# Designing an antibody Fv against a Nitrospirota DUF1858 protein

The target is a DUF1858 domain-containing protein from a Nitrospirota bacterium: MLKKMKKEDINPDTKISALLQEHPELMDFFLSLGLCGCEYGHDPSLGWPLWRAAKEKNLQVKELIEEIKKRLP

The starting Fv, numbered sequentially along each chain, is: VH: EVQLQQSGAEIVRSGASVKLSCAASGFPVILAYIHWVKQRPEQGLEWIGWISSLLGQSAYAPKFQGKATMTADTSSNTAYLQLSRLTSEDTAVYFCNGVEYDEDDTQSDYWGQGTTLTVSS VL: DVLMTQTPLSLPVSLGDQASISCRSSQSLAGSKYGLPLEWYLQKPGQSPKLLIYKISERYSGVPDRFSGSGSGTDFTLKISRVEAEDLGVYYCFQVAHFPLTFGGGTKLEIK

In silico complex, binder last:
């Protein structure tokens, strides 16, 4: 089943992996932040919610979510 | 009840190719890094490479470039390792290994039971 | 490639002994993008490897507390405080700091 994740459903607890499953076009954005770009097959950031990603990159999670939304139709 | 079930033993002639499978149950293969590991008889472990279907990325140890090809099929929840131009050096057990992380960077680590490949002349 | 050198190659013990296995890397593993990039595996005869320790010192789920990992830089140690029969087999260290990923050569833990 599952309902496709909508732009408005994105929140601080949304995982990067869930976003990439629904919106693979976000890959380059996450790579630009130094996330998910693993040549070793051991990048734990795929399991991170957006609040953790924001914290690790010294961003506000609200700003991160707005940047994600700008890149979605 | 997470499992990685690998395909059965293979006996294949030198010079041929073979495709080994690693079927996941209890987790979606798209969410994991799938690593492949080789172990020759009475020898240690060699890392072949990894694949992530979510990221659309893979990487191979230089020794296996041109020898190994990893793929994954998310609809059947199965990863594959193809080995080409087989020689006696390819006679080994091949393991698949699934790696996932939670939000606390805790690793979940799953191993298939291994597939024995014997290359005959 | 980073060479992972394990010592000893074979470690005969009596049950109940403490065991200590060393893993040395040819390049420092410090400063890895992924934090603490050293793992330990146990492989029993006829079985797949099983993860014991990740992040140098974190026990994997279900691993008894008699197993401990330590180390930094180029020198890493796995200790078993009281060896039990189920601990016998071959131990491998595995580094995930440098491409390509590499295993140590293995240490066989066996009965005297």
């Amino acid at each position: 089943m599952l309902k496709k994740m909508k732009k408005e459903d994105i929140n601080p607890d949304t995982k990067i992996s869930a976003l990439l499953q629904e919106h693979p076009e976000l890959m380059d954005f996450f790579l630009s932040l130094g996330l998910c770009g693993c040549e070793y097959g051991h990048d734990p950031s795929l399991g991170w919610p957006l609040w953790r990603a924001a914290k690790e990159k010294n961003l506000q999670v609200k700003e991160l979510i707005e940047e994600i939304k700008k890149r979605l139709p | 009840e997470v499992q990685l079930q690998q395909s059965g033993a293979e006996i294949v002639r030198s010079g041929a190719s073979v495709k080994l499978s690693c079927a996941a149950s209890g987790f979606p293969v798209i969410l994991a890094y799938i690593h492949w590991v080789k172990q020759r008889p009475e020898q240690g472990l060699e890392w072949i490479g990894w694949i992530s279907s979510l990221l659309g990325q893979s990487a191979y140890a230089p020794k296996f470039q041109g020898k190994a090809t990893m793929t994954a099929d998310t609809s059947s929840n199965t990863a594959y390792l193809q080995l080409s131009r087989l020689t006696s050096e390819d006679t080994a057990v091949y393991f698949c290994n699934g790696v996932e992380y939670d939000e606390d960077d805790t690793q979940s680590d799953y191993w298939g039971q291994g597939t024995t490949l014997t290359v005959s002349s | 490639d980073v060479l992972m050198t394990q010592t000893p190659l074979s470690l005969p013990v009596s049950l109940g002994d403490q065991a200590s296995i060393s893993c040395r890397s040819s390049q420092s593993l410090a400063g890895s993008k992924y934090g603490l990039p050293l793992e330990w595996y146990l492989q029993k005869p006829g079985q797949s490897p099983k993860l014991l320790i990740y992040k140098i010192s974190e026990r994997y789920s279900g691993v008894p507390d008699r197993f401990s990992g330590s180390g930094s830089g180029t020198d890493f140690t796995l200790k078993i405080s009281r060896v039990e029969a189920e601990d016998l087999g071959v131990y491998y260290c595995f580094q995930v700091a440098h491409f390509p990923l590499t295993f140590g050569g293995g240490t066989k833990l066996e009965i005297k």

All structures and binding effects here are model predictions, and experiments could show something different.

## The heavy-chain loops

Would a variant with heavy-chain Q57W and D105L be preferred over the starting design, our first baseline? No, it is predicted to bind far worse. Q57 in CDR-H2 only grazes target C36 and C38, whereas D105 in CDR-H3 rests against target P44, hydrogen-bonds to W48 and forms a salt bridge with R52. Leucine can make neither polar bond, a plausible cost, but the variant has no reliable placement and the tryptophan may contribute.

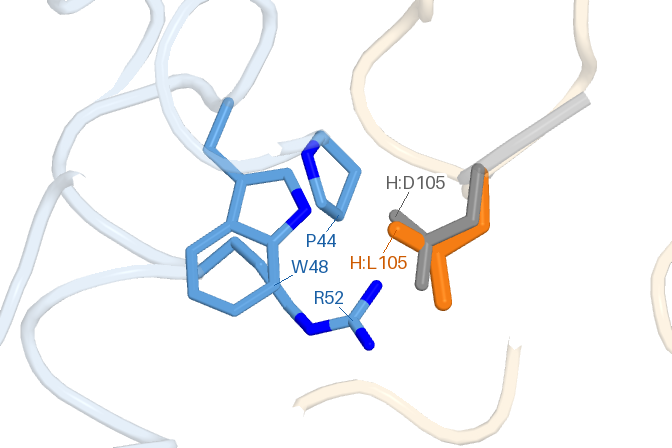
Heavy-chain D105L near target P44, W48 and R52, with the old side chain gray, the new one orange and target residues blue. Each close-up shows one of several predicted models, with close polar atoms joined by dashes; some don't hold up in repeat predictions, and the text doesn't count them.

Following heavy-chain L55D, how does the binder compare with the baseline? Predicted binding is far worse, with no convincing bound structure. L55 in CDR-H2 lies against target M27 and L46. Aspartate probably fails because it brings a charge to this hydrophobic patch, where shedding its water is costly.

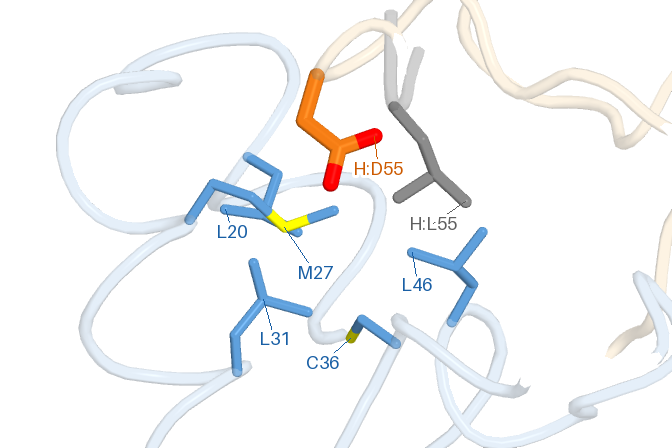
Heavy-chain L55D with target L20, M27, L31, C36 and L46.

After heavy-chain A59M and Y101E, does binding go down? Yes, it is predicted to fall sharply, and the binder's position becomes uncertain. A59 has no lasting target contact, but Y101 in CDR-H3 hydrogen-bonds to target H42 and covers H42, D43 and P44. Glutamate removes the ring and could repel D43, making it the likelier cause, though it is not tested alone.

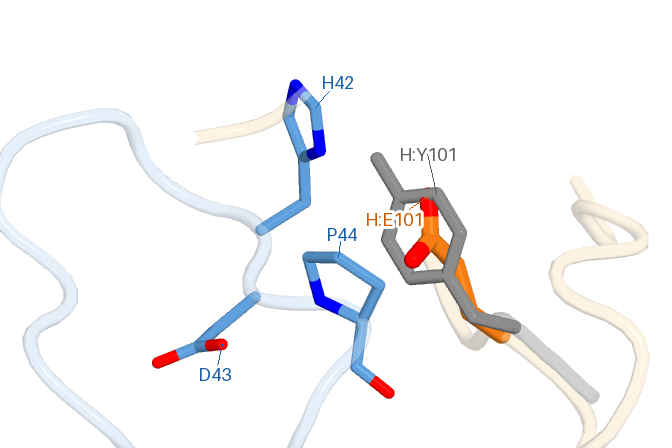
Heavy-chain Y101E with target H42, D43 and P44.

Do heavy-chain Y33Q and V99A improve the fit? No, modelled binding worsens. Y33 in CDR-H1 contacts target G41, D43 and L46 and hydrogen-bonds to the D43 backbone. Glutamine bonds to the backbones of H42 and D43 but packs only against G41. A99 gives up valine's faint touch on target H42, and heavy-chain I30 and L54 lose target Q21. The extra hydrogen bond apparently cannot repay the lost packing.

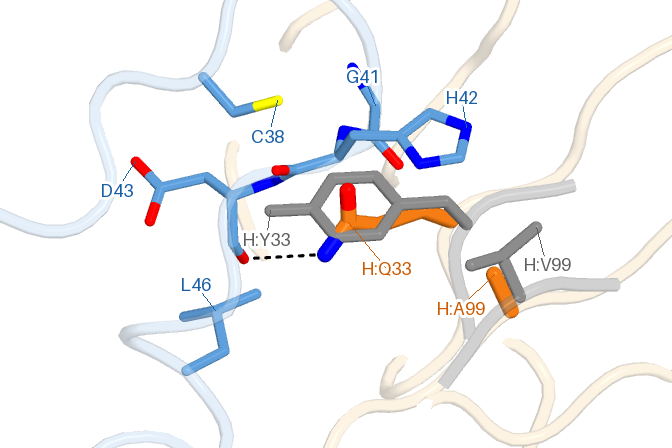
Heavy-chain Y33Q and V99A with target C38, G41, H42, D43 and L46.

Would heavy-chain W50S, L54R, Y101F and D105G together be preferred? No, the baseline is expected to bind far better, and the variant finds no dependable position. In the baseline, W50 covers target C38 through G41, and L54 meets target S17, L20, Q21 and L46. This round replaces both and removes the polar groups of Y101 and D105, so the cost cannot be traced to one change.

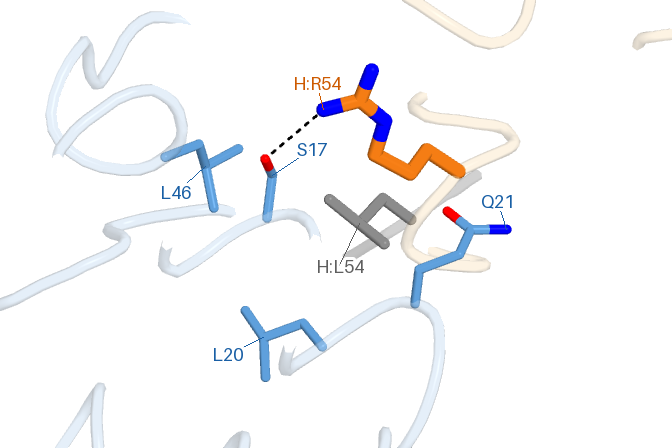
Heavy-chain L54R with target S17, L20, Q21 and L46.

## The light chain and its heavy-chain neighbours

Following heavy-chain Q57R and light-chain V96I, how does the binder compare? It is predicted to bind better, and both changes enter the baseline. R57 only brushes target L31 and G37. I96 in CDR-L3 keeps valine's contact with target H42, which light-chain L36 now also reaches. Snugger packing around the histidine may help, as may a positive charge near an acidic target loop, but their shares are unknown.

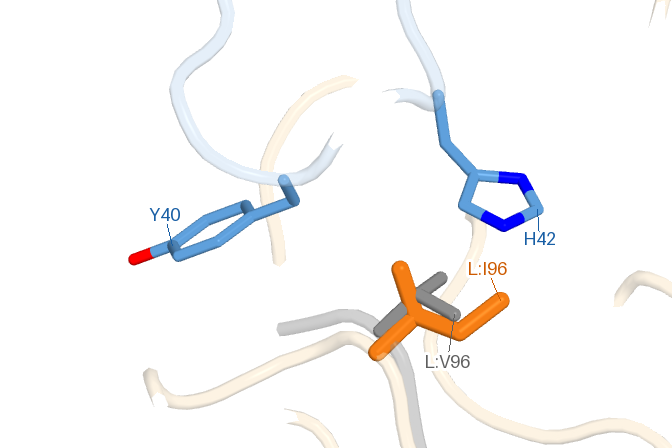
Light-chain V96I with target Y40 and H42.

Does light-chain K33S lower binding? No, predicted binding rises, and the serine is carried forward. This CDR-L1 position hardly meets the target: lysine skims G37 and serine skims Y40. Next door, light-chain Y34 gains contact with target S45, while heavy-chain L54 loses target L46. The smaller side chain may help indirectly, by letting CDR-L1 settle against the target.

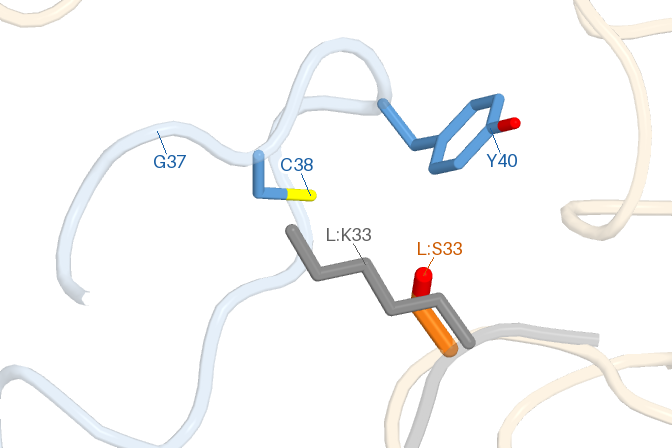
Light-chain K33S with target G37, C38 and Y40.

Does light-chain L36M improve complementarity? No, computed binding is about the same, so leucine stays. Leucine in CDR-L1 touches target H42 and P44, while methionine keeps only P44. Light-chain Y34 gains packing and a backbone hydrogen bond at target C38, but loses its bond to D43 and its contacts with S45 and W48. These exchanges seem to cancel.

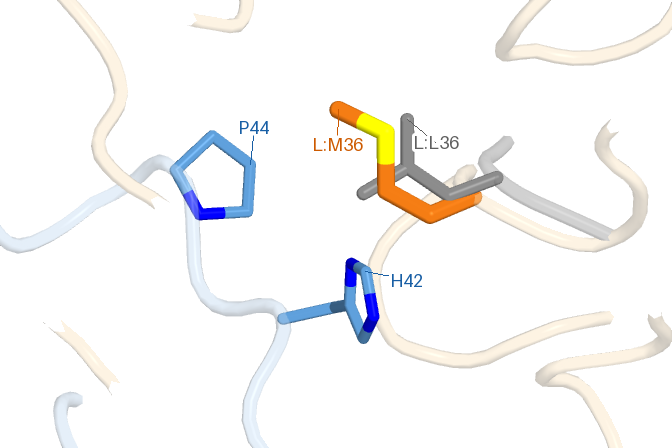
Light-chain L36M with target H42 and P44.

Would heavy-chain S52M and D109N with light-chain P37V and I96V be preferred? No, predicted binding is far worse. M52 just reaches target L46, and positions 109 and 37 have no stable target contact before or after. V96 keeps target H42 but loses Y40, which isoleucine reaches in this baseline. Heavy-chain I30 loses target Q21, and both heavy-chain Y101 and light-chain Y34 loosen their hold on target D43. Altered loop shapes might explain so large a drop, but the contacts single out no cause.

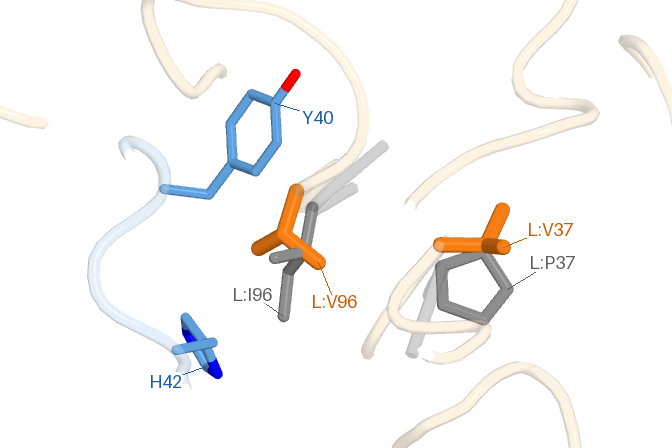
Light-chain I96V and P37V with target Y40 and H42.

How does the binder fare with heavy-chain L54F and D102P plus light-chain Y34P and F99Y? It is modelled to bind far worse, without a trustworthy pose. Light-chain Y34 normally hydrogen-bonds to target D43 and spreads over D43, P44, S45 and W48, a job proline is unlikely to do. The new prolines could also distort their loops, although D102 itself only skims target G47. The changes at L54, against the target's S17–Q21 helix, and F99, against target Y40, may add to the cost.

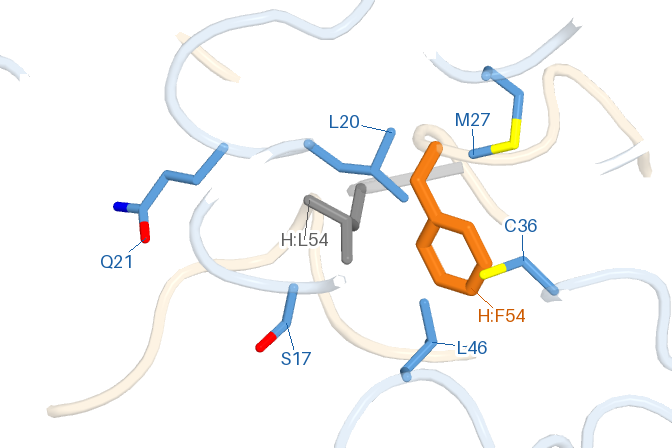
Heavy-chain L54F with target S17, L20, Q21, M27, C36 and L46.

## CDR-H2 and the target loop around E39

After heavy-chain W50I, does binding go down? Yes, the prediction drops steeply. Tryptophan lies across target E39, Y40 and G41 and hydrogen-bonds to the E39 backbone, whereas isoleucine barely reaches C38 and G41. Heavy-chain Y33 and H35 lose target G41 too, and their new bonds to D43 and H42, respectively, do not compensate. This loop seems to need the broad ring and its NH donor.

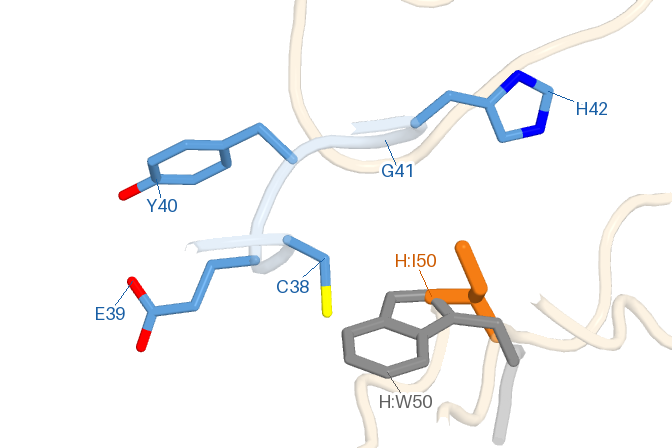
Heavy-chain W50I with target C38 through H42.

Do heavy-chain W50Y, R57L and A59K with light-chain L101I improve the fit? No, expected binding is far worse. Y50 covers target C38, Y40 and G41 but lacks the bond to the E39 backbone. L57 touches C38 in place of the salt bridge that R57 makes with E39 in this baseline. K59 only grazes C38, and I101 keeps leucine's contact with Y40. Losing both bonds to E39 is a likely cost, though light-chain Y34 also loses its bond to target D43.

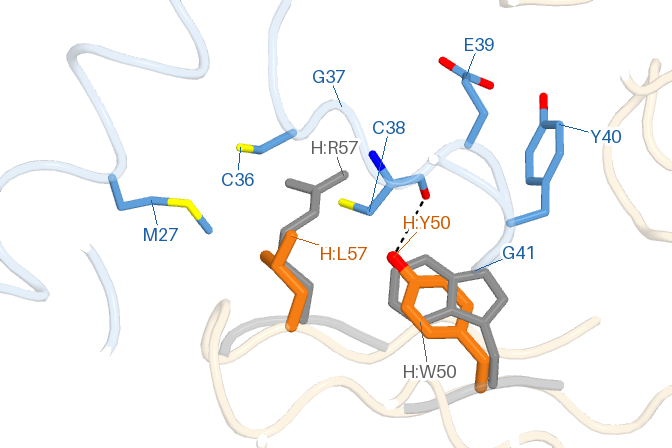
Heavy-chain W50Y and R57L with target M27 and C36 through G41.

Would heavy-chain R57Q and Q107M be preferred? No, the baseline is predicted to bind better. Q57 loses the salt bridge to target E39 and only brushes C38, while position 107 barely meets target H42 with either side chain. Light-chain I96 also loses target Y40. The result suggests that arginine is useful at 57, although the methionine's effect is not separated.

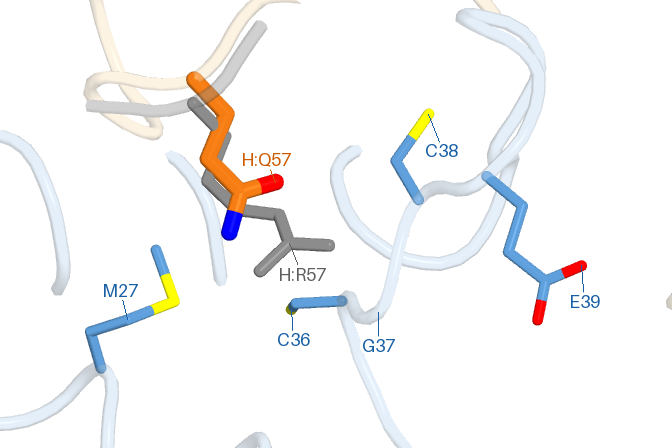
Heavy-chain R57Q with target M27 and C36 through E39.

## The interface across both chains

Following heavy-chain H35M, L54F and E103L with light-chain F99W, how does the binder compare? Predicted binding is far worse, and no reliable complex emerges. Methionine cannot replace the hydrogen bond from H35 to the target G41 backbone, and larger rings at 54 and 99 may crowd the target's S17–Q21 helix and Y40. E103 bonds to target R52 through its backbone, which leucine could in principle preserve. The individual costs remain unknown.

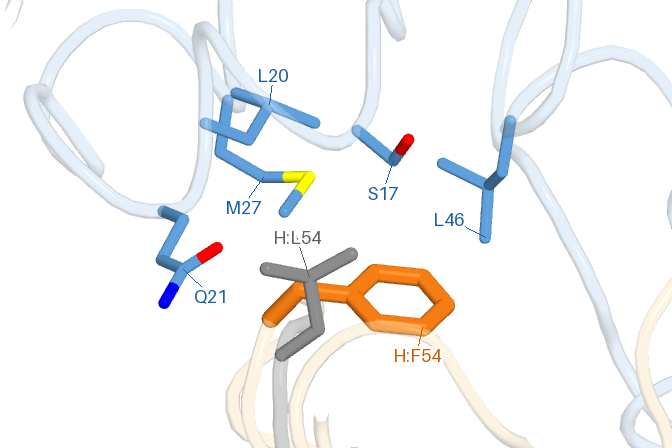
Heavy-chain L54F with target S17, L20, Q21, M27 and L46.

Do heavy-chain Y101V and light-chain Y34N reduce binding? Yes, greatly, according to the model, which cannot place this variant with confidence. Both tyrosines contact target D43 and P44, with Y101 hydrogen-bonding to H42 and Y34 to D43. Valine lacks a hydroxyl and asparagine is much shorter, so the pair probably strips this stretch of both packing and polar partners.

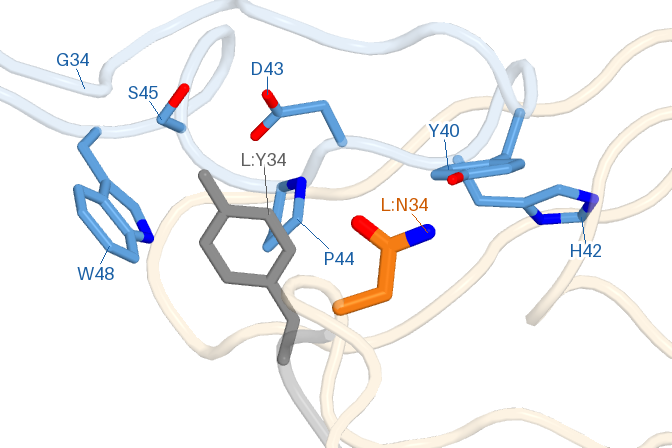
Light-chain Y34N with target G34, Y40, H42 through S45 and W48.

Do heavy-chain Y33H and L55W with light-chain I96W and A97M improve complementarity? No, computed binding is far worse. W55 keeps target M27 and L46, adds L20, L31, L35, C36 and C38, and hydrogen-bonds to D43. W96 retains target Y40 and H42, and M97 stays marginal. However, H33 loses target L46, heavy-chain D105 loses P44, and heavy-chain Y101 and light-chain Y34 lose interactions with D43. The added bulk may gain local contact at the expense of the overall fit.

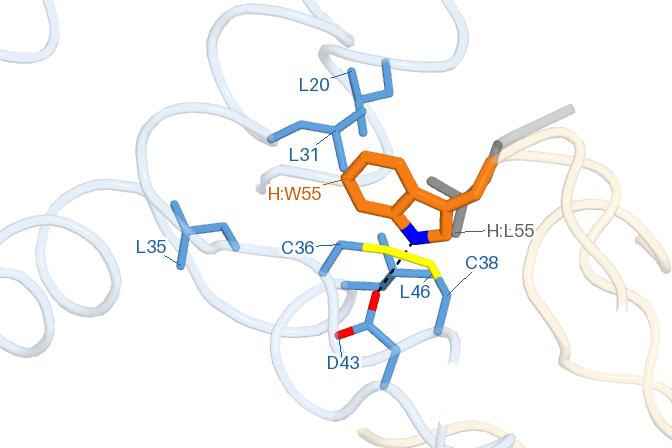
Heavy-chain L55W with target L20, L31, L35, C36, C38, D43 and L46.

Would heavy-chain P28E, S52M, S58N and E100Q be preferred? Yes, the variant is predicted to bind better and becomes the baseline. None of the old residues holds a steady target contact, and of the new ones only E28 and M52 brush the target, at Q21 and L46. Light-chain Y34 gains a hydrogen bond to target S45, while light-chain I96 and F99 lose Y40 and heavy-chain Y101 loses D43. These contacts do not explain the gain well, but they and round 9, where S52M accompanies a large loss, show how hard combined changes are to judge.

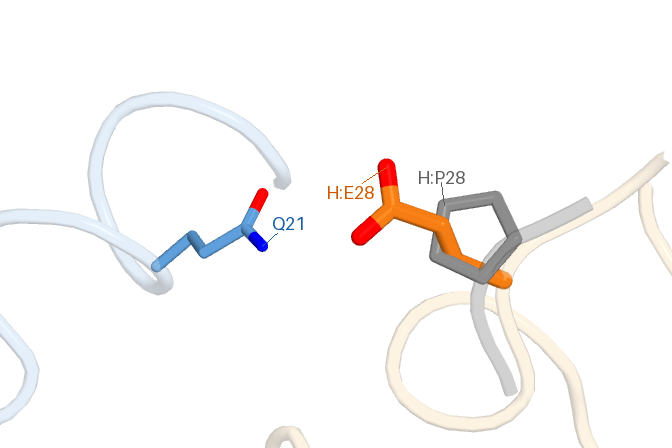
Heavy-chain P28E with target Q21.

Following heavy-chain L55F and light-chain L36I, how does the binder compare? It is expected to bind worse. F55 adds target L20 and C36 to leucine's M27 and L46, I36 adds target H42 to P44, and light-chain I96 regains target Y40. The longer contact list does not explain the decline. As with tryptophan at 55, the ring may fit less comfortably than leucine, but neither is tested alone.

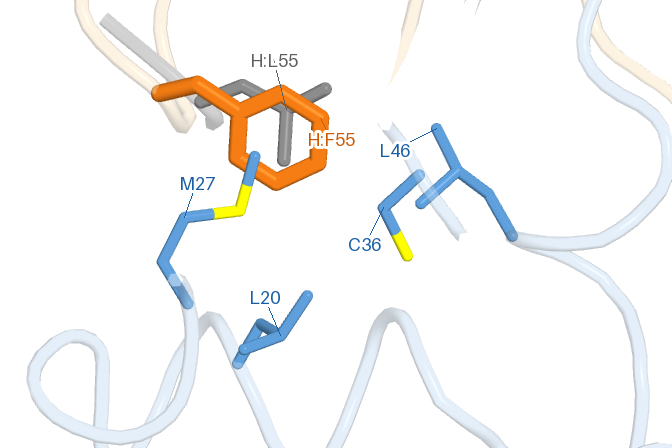
Heavy-chain L55F and target L20, M27, C36 and L46.

## The whole interface

Which design is best overall? The round 17 design has a confidently modelled interface and is predicted to bind far better than the start. It carries heavy-chain P28E, S52M, Q57R, S58N and E100Q with light-chain K33S and V96I.

Its sequence is: VH: EVQLQQSGAEIVRSGASVKLSCAASGFEVILAYIHWVKQRPEQGLEWIGWIMSLLGRNAYAPKFQGKATMTADTSSNTAYLQLSRLTSEDTAVYFCNGVQYDEDDTQSDYWGQGTTLTVSS VL: DVLMTQTPLSLPVSLGDQASISCRSSQSLAGSSYGLPLEWYLQKPGQSPKLLIYKISERYSGVPDRFSGSGSGTDFTLKISRVEAEDLGVYYCFQIAHFPLTFGGGTKLEIK

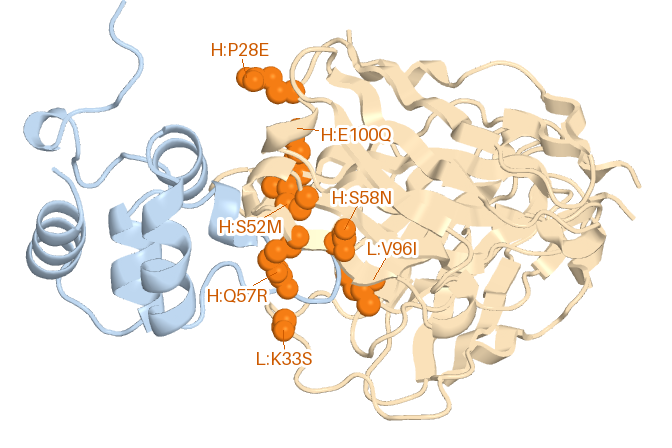
The final complex, with the target pale blue, the binder pale orange and side chains that differ from the start as orange spheres.

What does this target want from a binder? The predictions favor aromatic side chains that can also hydrogen-bond along target E39 through S45: heavy-chain W50, H35, Y33 and Y101, and light-chain Y34. Tryptophan at 50 has the most direct support. They also favor aspartate at heavy-chain 105 for target W48 and R52, and arginine at 57, which in the final model bonds to the backbones of target C36 and C38.

Medium-sized aliphatic residues suit the remaining packing: heavy-chain L54 against target S17, L20 and Q21, heavy-chain L55 against M27 and L46, and light-chain L36, I96 and L101 against P44, H42 and Y40, respectively. At light-chain 33, serine is preferred to lysine.

The predictions argue against aspartate at heavy-chain 55 and isoleucine at 50. Less directly, since the changes come in groups, they discourage replacing the interface tyrosines or enlarging heavy-chain 54 and 55 simply to touch more of the target.